Scientist: What surface does this minibinder cover on its target, a polyisoprenoid-binding protein?

Target sequence: MKFFPVCMLLLLCNSSLAADRYRIDPEHTATRFSYLHWGLSQQQGKFEKHSGWLELDTAAQRGTVELQIEVSSVRTGTALFDKTLLSSAFFDAERYPQILFRSTAMQFDGEQLKQVDGVLRIRDTEKPVSLKITHFHCRWMLLYLRQACGANGETTIKRSGFGMGRYAPFVSDEMALSFDIEAIRE

Starting binder: GLTVEQLYQIVQEKVAKMDKIFEKILKSEIGSKEEKELFAEETIVFKSHMNYLARYRVAKAAEDAS

Modelled complex:
Amino acid sequence: MKFFPVCMLLLLCNSSLAADRYRIDPEHTATRFSYLHWGLSQQQGKFEKHSGWLELDTAAQRGTVELQIEVSSVRTGTALFDKTLLSSAFFDAERYPQILFRSTAMQFDGEQLKQVDGVLRIRDTEKPVSLKITHFHCRWMLLYLRQACGANGETTIKRSGFGMGRYAPFVSDEMALSFDIEAIRE
Amino acid sequence: GLTVEQLYQIVQEKVAKMDKIFEKILKSEIGSKEEKELFAEETIVFKSHMNYLARYRVAKAAEDAS
């Protein structure tokens, strides 16, 4: 009597059981901020040093991001103002060397990331923020020989909510933040 | 009344004055009497500046619409 050994192999296509992990690319990542100066013109500064990671599963509409921003990397084009921003009157970089963002939710339209909710920490204060994602794309990159993702996000905060309202309204309390993130799959 | 060009020049003069005061503020000791007096001076000039800036914007919009 011949036995049928056909274990119909149940190689159902395994959906990915783990989100892909990406490292923030500090060479192609920037955080910019802008404010009204004298109520007259938008002025800008930026932070130049970042680290962090992204876990992402666009098919499952899930992800997490953590971003660290080195406060000492702030640049406004004026050395005196850069020094003032690092002082205890503003970021207090000696005590609080990093700005931290940690996502709490991501909202997708299909596989397109549209919004990232999270917590922004500046100094000793954490506040919920919502980042509007204005661009999001992942593709395999010949330059890296691996998947990479790029995103642009924006939000508005009030500096006074983080204990940094000094010089308002000469430097507006309202700050527009923009995040330009690139991440490379690990 | 003041022309668009006259309003623009007044706004520029206020900006120059505010920039000079602000530089002194940034160089002063945080929380000092000097800083507080400079803030008060800056606030007076800033309120005047905002008034002329608003008038300039209205006059400029009217000129551009004509």

Colleague: Mostly loops rich in aromatic side chains, flanked by strand residues and a stretch of helix. The 66-residue binder lays two helices and their connecting loop across them. Every structure and change in binding we discuss is computed, not measured.

Scientist: Start with the binder's His49, which rests against the target's Trp38 and hydrogen-bonds to its backbone. Does the design bind better with His49Ile?

Colleague: No, it is predicted to bind worse, and the variant has no reliable pose. Isoleucine cannot make that hydrogen bond, which probably explains the loss. The template, meaning the best design so far, remains the starting one.

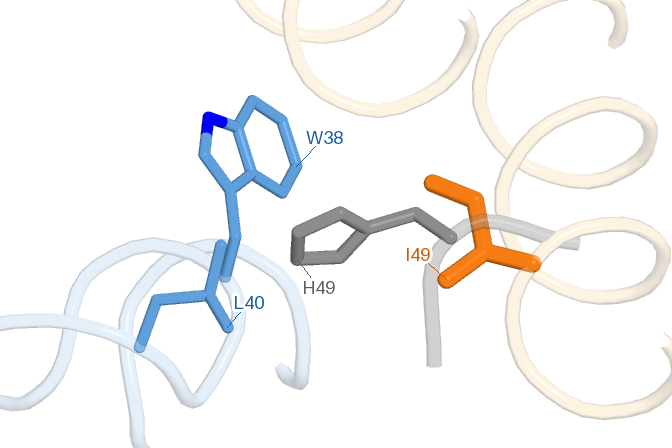
His49Ile near the target's Trp38 and Leu40, with the old side chain gray, the new one orange and target residues blue. Only one of the repeated predictions is pictured each time, with dashes for its possible hydrogen bonds; some don't hold up in repeat predictions, and the text doesn't count them.

Scientist: Gly31, in the binder's loop, just grazes the target's Arg166. Suppose someone swaps in Gly31Ala. Is that an upgrade?

Colleague: No, a large predicted downgrade, with no clear placement on the target. Glycine allows backbone angles that other residues resist, so the loop may need it to turn.

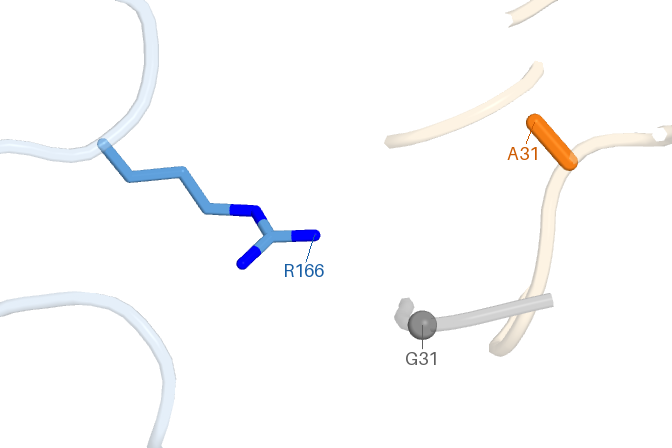
Gly31Ala laid onto the template's pose, near the target's Arg166.

Scientist: At that same glancing contact with the target's Arg166, does Gly31Ile leave binding unchanged?

Colleague: No, computed binding goes down sharply, and the pose is uncertain. Since a methyl group and a bulky branched chain both cost heavily, this position seems to lack either the space or the backbone geometry for a side chain.

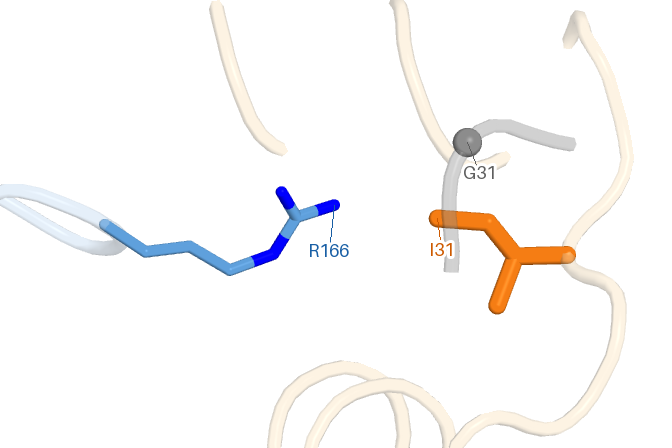
Gly31Ile overlaid on the template's pose, beside the target's Arg166.

Scientist: Glu42, on the binder's second helix, lies against the target's Trp38 and Phe170. Does Glu42Gly favour or disfavour binding?

Colleague: It disfavours binding in the prediction, and no dependable pose emerges. Glutamate's methylene groups can cover aromatic rings despite its charged tip. Glycine likely forfeits that packing and may also loosen the helix.

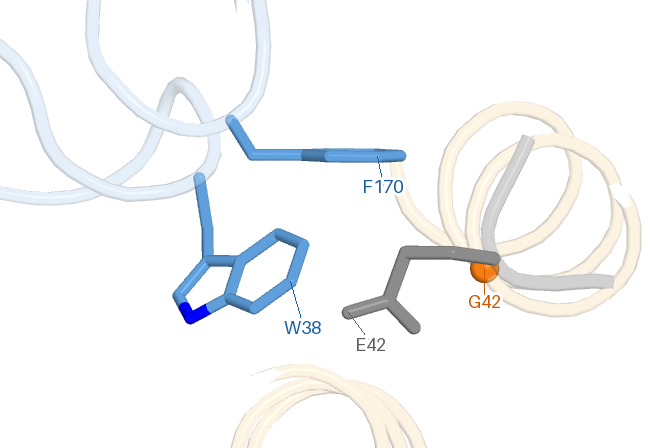
Glu42Gly with the target's Trp38 and Phe170.

Scientist: Phe22, on the binder's first helix, touches the target's Trp38 and Tyr167. How does Phe22Val look for binding?

Colleague: Poor; modelled binding deteriorates. The new contacts are uncertain, but valine is probably too short to bridge those two aromatic residues.

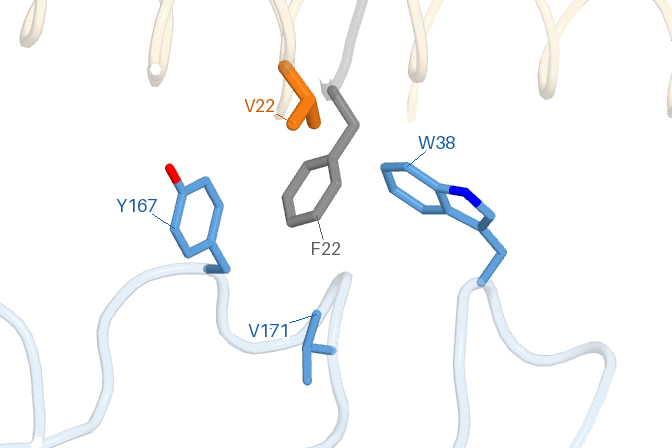
Phe22Val among the target's Trp38, Tyr167 and Val171.

Scientist: The binder's Phe46, on the second helix, meets the target's Trp38, Pro169 and Phe170. Is binding better with Phe46Tyr?

Colleague: No, it is expected to be about the same. Tyrosine touches the same residues, suggesting that the ring does the work and the hydroxyl adds little. The template keeps phenylalanine.

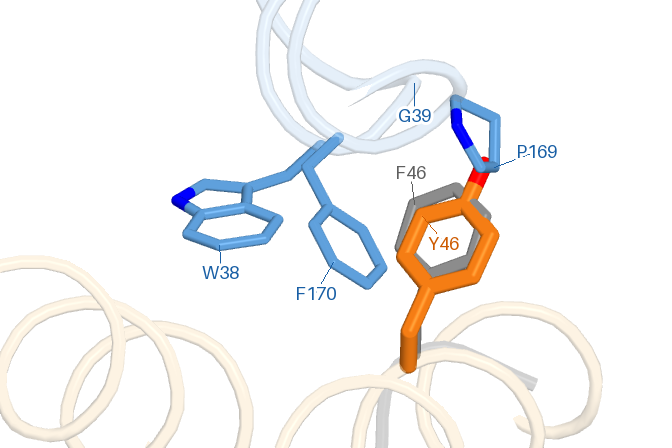
Phe46Tyr with the target's Trp38, Gly39, Pro169 and Phe170.

Scientist: Earlier on that helix, the binder's Phe39 sits against the target's Tyr167 and Phe170. Would Phe39Tyr be an upgrade?

Colleague: No, a predicted downgrade, without a trustworthy pose. Here the added hydroxyl may crowd the site or end up buried without a partner. The same substitution can fare differently just two helical turns apart.

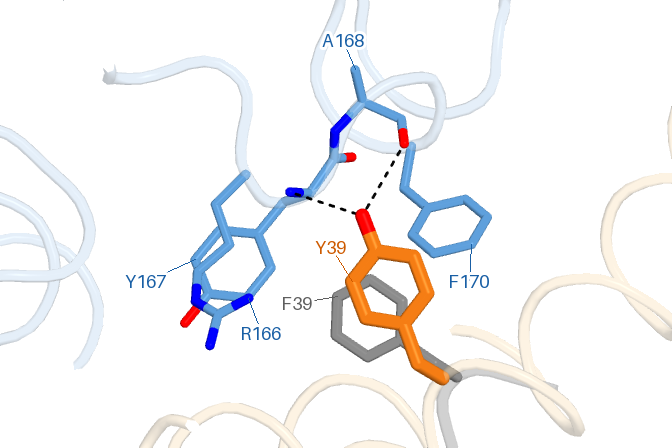
Phe39Tyr near the target's Arg166, Tyr167, Ala168 and Phe170.

Scientist: Return to the binder's Phe22, against the target's Trp38 and Tyr167. Does Phe22Arg leave binding unchanged?

Colleague: No, predicted binding falls steeply, and the binder cannot be placed with confidence. Arginine has the length valine lacks, but presumably brings a charge into a spot suited to a large nonpolar ring.

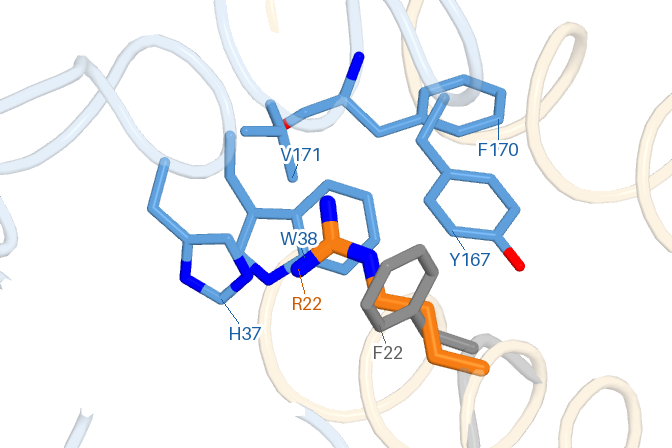
Phe22Arg laid onto the template's pose, with the target's His37, Trp38, Tyr167, Phe170 and Val171.

Scientist: Tyr8, on the binder's first helix, makes no consistent contact with the target. Comment on whether Tyr8Trp favours or disfavours binding.

Colleague: It favours binding, as computed. Tryptophan reaches the target's Leu40, on a strand, so its larger ring likely extends the hydrophobic interface. This variant becomes the template.

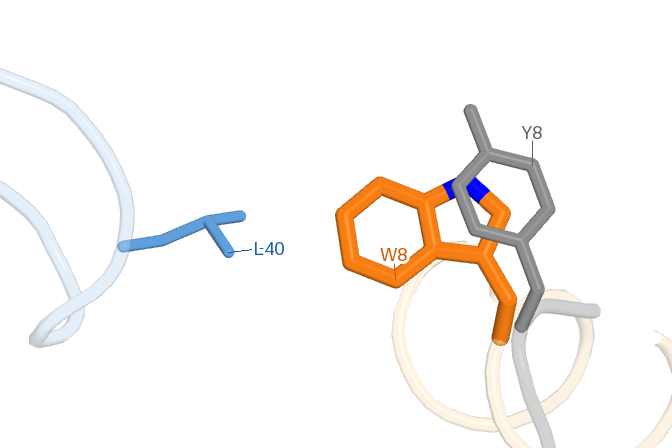
Tyr8Trp beside the target's Leu40.

Scientist: How does His49Phe look, replacing the binder histidine that touches and hydrogen-bonds to the target's Trp38?

Colleague: Very poor; predicted binding deteriorates greatly, and the pose is unresolved. Neither isoleucine nor an aromatic ring stands in for histidine, which points to its polar bond with the target's backbone.

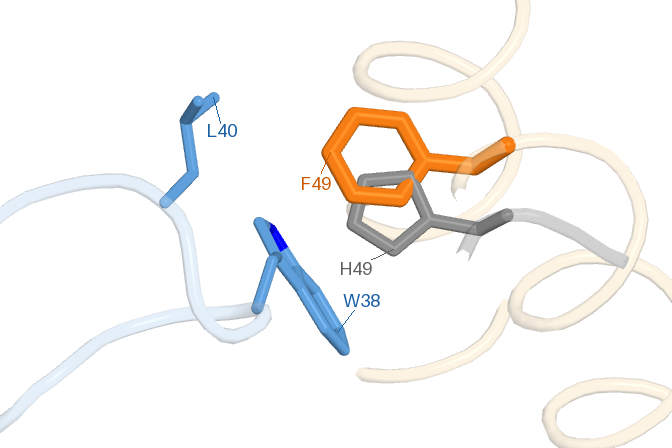
His49Phe near the target's Trp38 and Leu40.

Scientist: Take the binder's Phe39 again, against the target's Tyr167 and Phe170. Does the design bind better with Phe39Leu?

Colleague: Yes, far better by prediction. Leucine keeps only the contact with the target's Tyr167, while the binder's Glu35 gains a hydrogen bond to that tyrosine. A smaller nonpolar side chain may let this region settle together, which would also fit the loss with the bulkier Phe39Tyr. The template now carries Tyr8Trp/Phe39Leu.

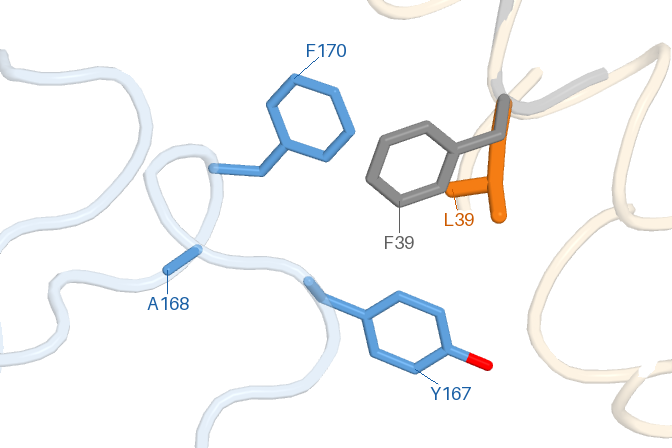
Phe39Leu with the target's Tyr167, Ala168 and Phe170.

Scientist: Met50, on the binder's second helix, covers the target's Gly39. Suppose Met50Thr goes in. Is that an upgrade?

Colleague: No, a computed downgrade. Threonine holds no lasting contact, probably because it is too short. The binder's Ile30 also loses touch with the target's Ala89, a distant effect that the local contacts don't explain.

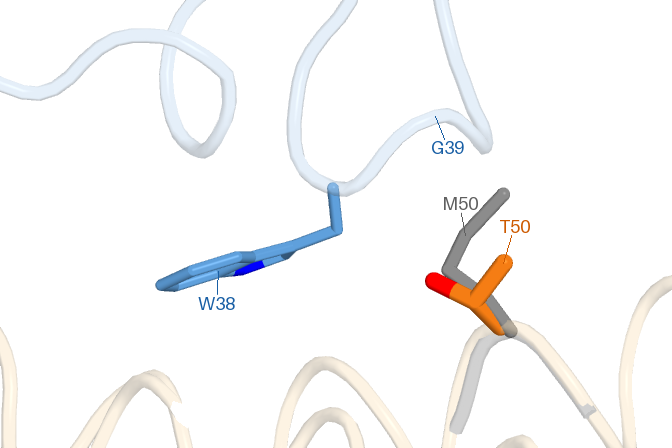
Met50Thr near the target's Trp38 and Gly39.

Scientist: Leu26, on the binder's first helix, nestles among the target's Leu80, Thr84 and Tyr167. Does Leu26Glu leave binding unchanged?

Colleague: No, modelled binding drops a long way, with no reliable pose. Burying a carboxylate in that largely nonpolar patch would likely cost it its water with little in return.

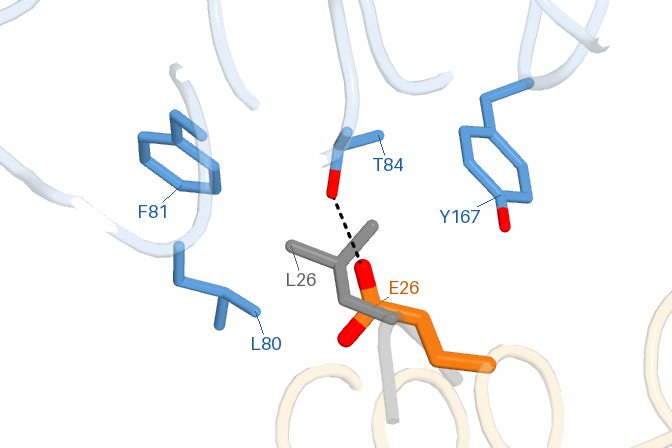
Leu26Glu among the target's Leu80, Phe81, Thr84 and Tyr167.

Scientist: On the same helix, the binder's Met18 leans on the target's Trp38. Does Met18Leu favour or disfavour binding?

Colleague: It is predicted to disfavour binding. Leucine still touches that tryptophan, so the contacts alone don't explain it. Perhaps flexible, unbranched methionine follows the ring more closely.

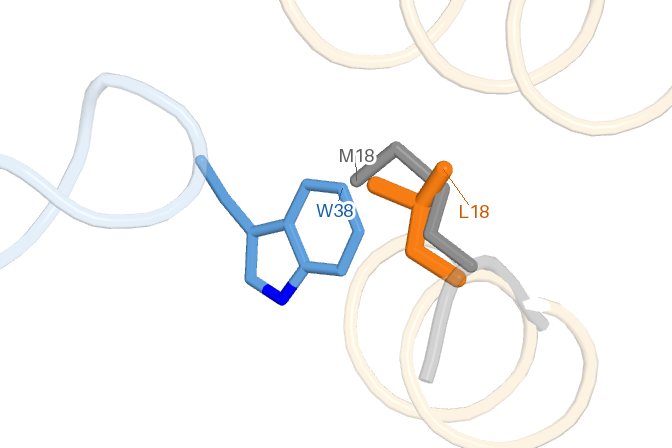
Met18Leu beside the target's Trp38.

Scientist: Back at the binder's Leu26, which contacts the target's Leu80, Thr84 and Tyr167, how does Leu26Asn look?

Colleague: Very poor; expected binding is far weaker, and the placement is doubtful. Asparagine is neutral and near leucine's size, so together with glutamate it suggests that polarity itself is the trouble.

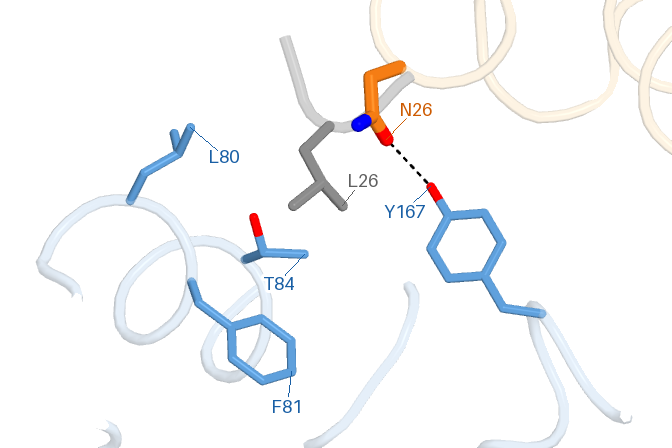
Leu26Asn with the target's Leu80, Phe81, Thr84 and Tyr167.

Scientist: Is binding better with Phe46His, changing the binder ring that meets the target's Trp38, Pro169 and Phe170?

Colleague: No, far worse in the prediction, with no convincing pose. Given that tyrosine is tolerated, histidine's ring is probably too small and polar to fill this site.

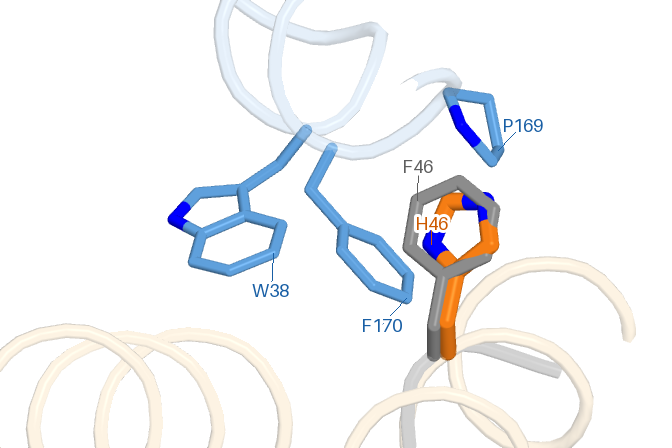
Phe46His near the target's Trp38, Pro169 and Phe170.

Scientist: Thr43, on the binder's second helix, only brushes the target's Phe170. Would swapping in Thr43Trp be an upgrade?

Colleague: Yes, a predicted upgrade. Tryptophan lies against the target's Pro169 and Phe170, likely burying nonpolar loop surface that threonine can hardly reach. The edit joins the template.

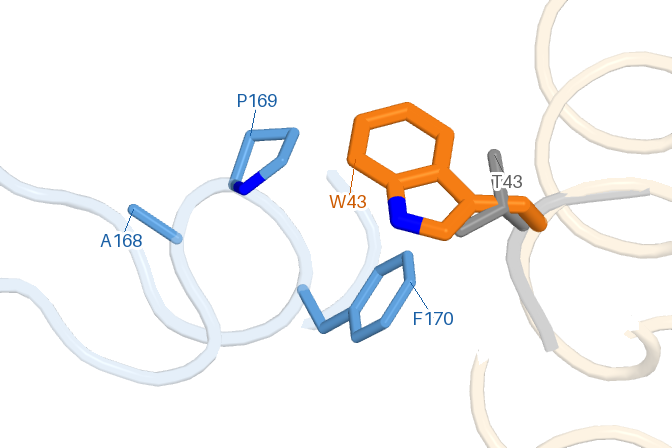
Thr43Trp with the target's Ala168, Pro169 and Phe170.

Scientist: Asp19, on the binder's first helix, hydrogen-bonds to the target's Trp38. Does Asp19Glu leave binding unchanged?

Colleague: No, computed binding goes down. Glutamate touches the tryptophan but loses the hydrogen bond. The charge is the same, so the extra methylene probably carries the carboxylate out of position.

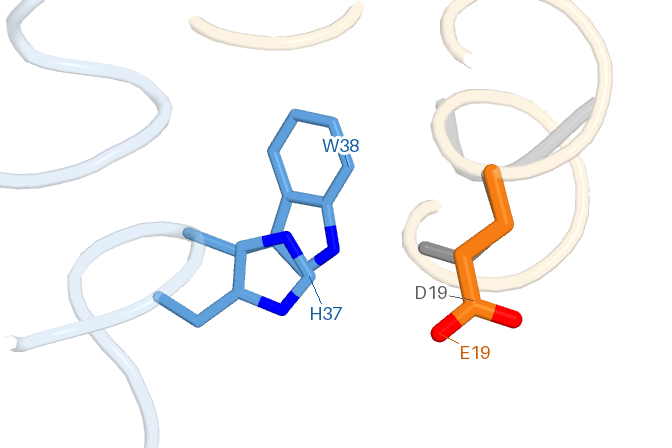
Asp19Glu beside the target's His37 and Trp38.

Scientist: Which design comes out best overall?

Colleague: The one carrying Tyr8Trp/Phe39Leu/Thr43Trp. It is predicted to bind far better than the start, and its interface is modelled with confidence.

Its sequence: GLTVEQLWQIVQEKVAKMDKIFEKILKSEIGSKEEKELLAEEWIVFKSHMNYLARYRVAKAAEDAS

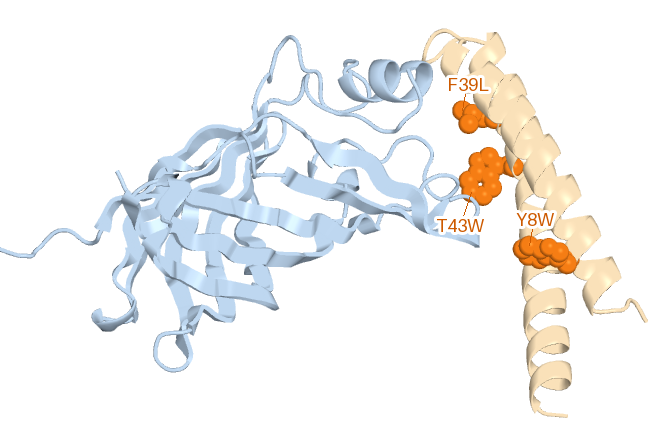
The whole final complex, with the target pale blue, the binder pale orange and the side chains of Tyr8Trp/Phe39Leu/Thr43Trp as orange spheres.

Scientist: So what does this target want from a binder?

Colleague: The predictions favour nonpolar cover for the target's Trp38, Tyr167 and Phe170, with precisely placed polar bonds. On the binder, that means phenylalanine at 22, phenylalanine or tyrosine at 46, leucine at 26 and 39, methionine at 18 and 50, and the packing that Glu42 supplies. Tryptophans at 8 and 43 add cover on the target's Leu40, Pro169 and Phe170.

The binder's Asp19 and His49 hydrogen-bond to the target's Trp38, and both are preferred over the replacements tried. The binder's Glu35 pairs with the target's Arg166 and Tyr167, and its Arg57 with the backbone of the target's Gly39, though no variant tests those two binder residues.

For predicted binding, avoid polar side chains at binder position 26, a short or charged one at 22, histidine at 46, aromatic bulk at 39 and purely nonpolar replacements at 49. Keep glycine at 31, and treat even conservative swaps at 18 and 19 with care, since shape and reach appear to matter as much as chemical class.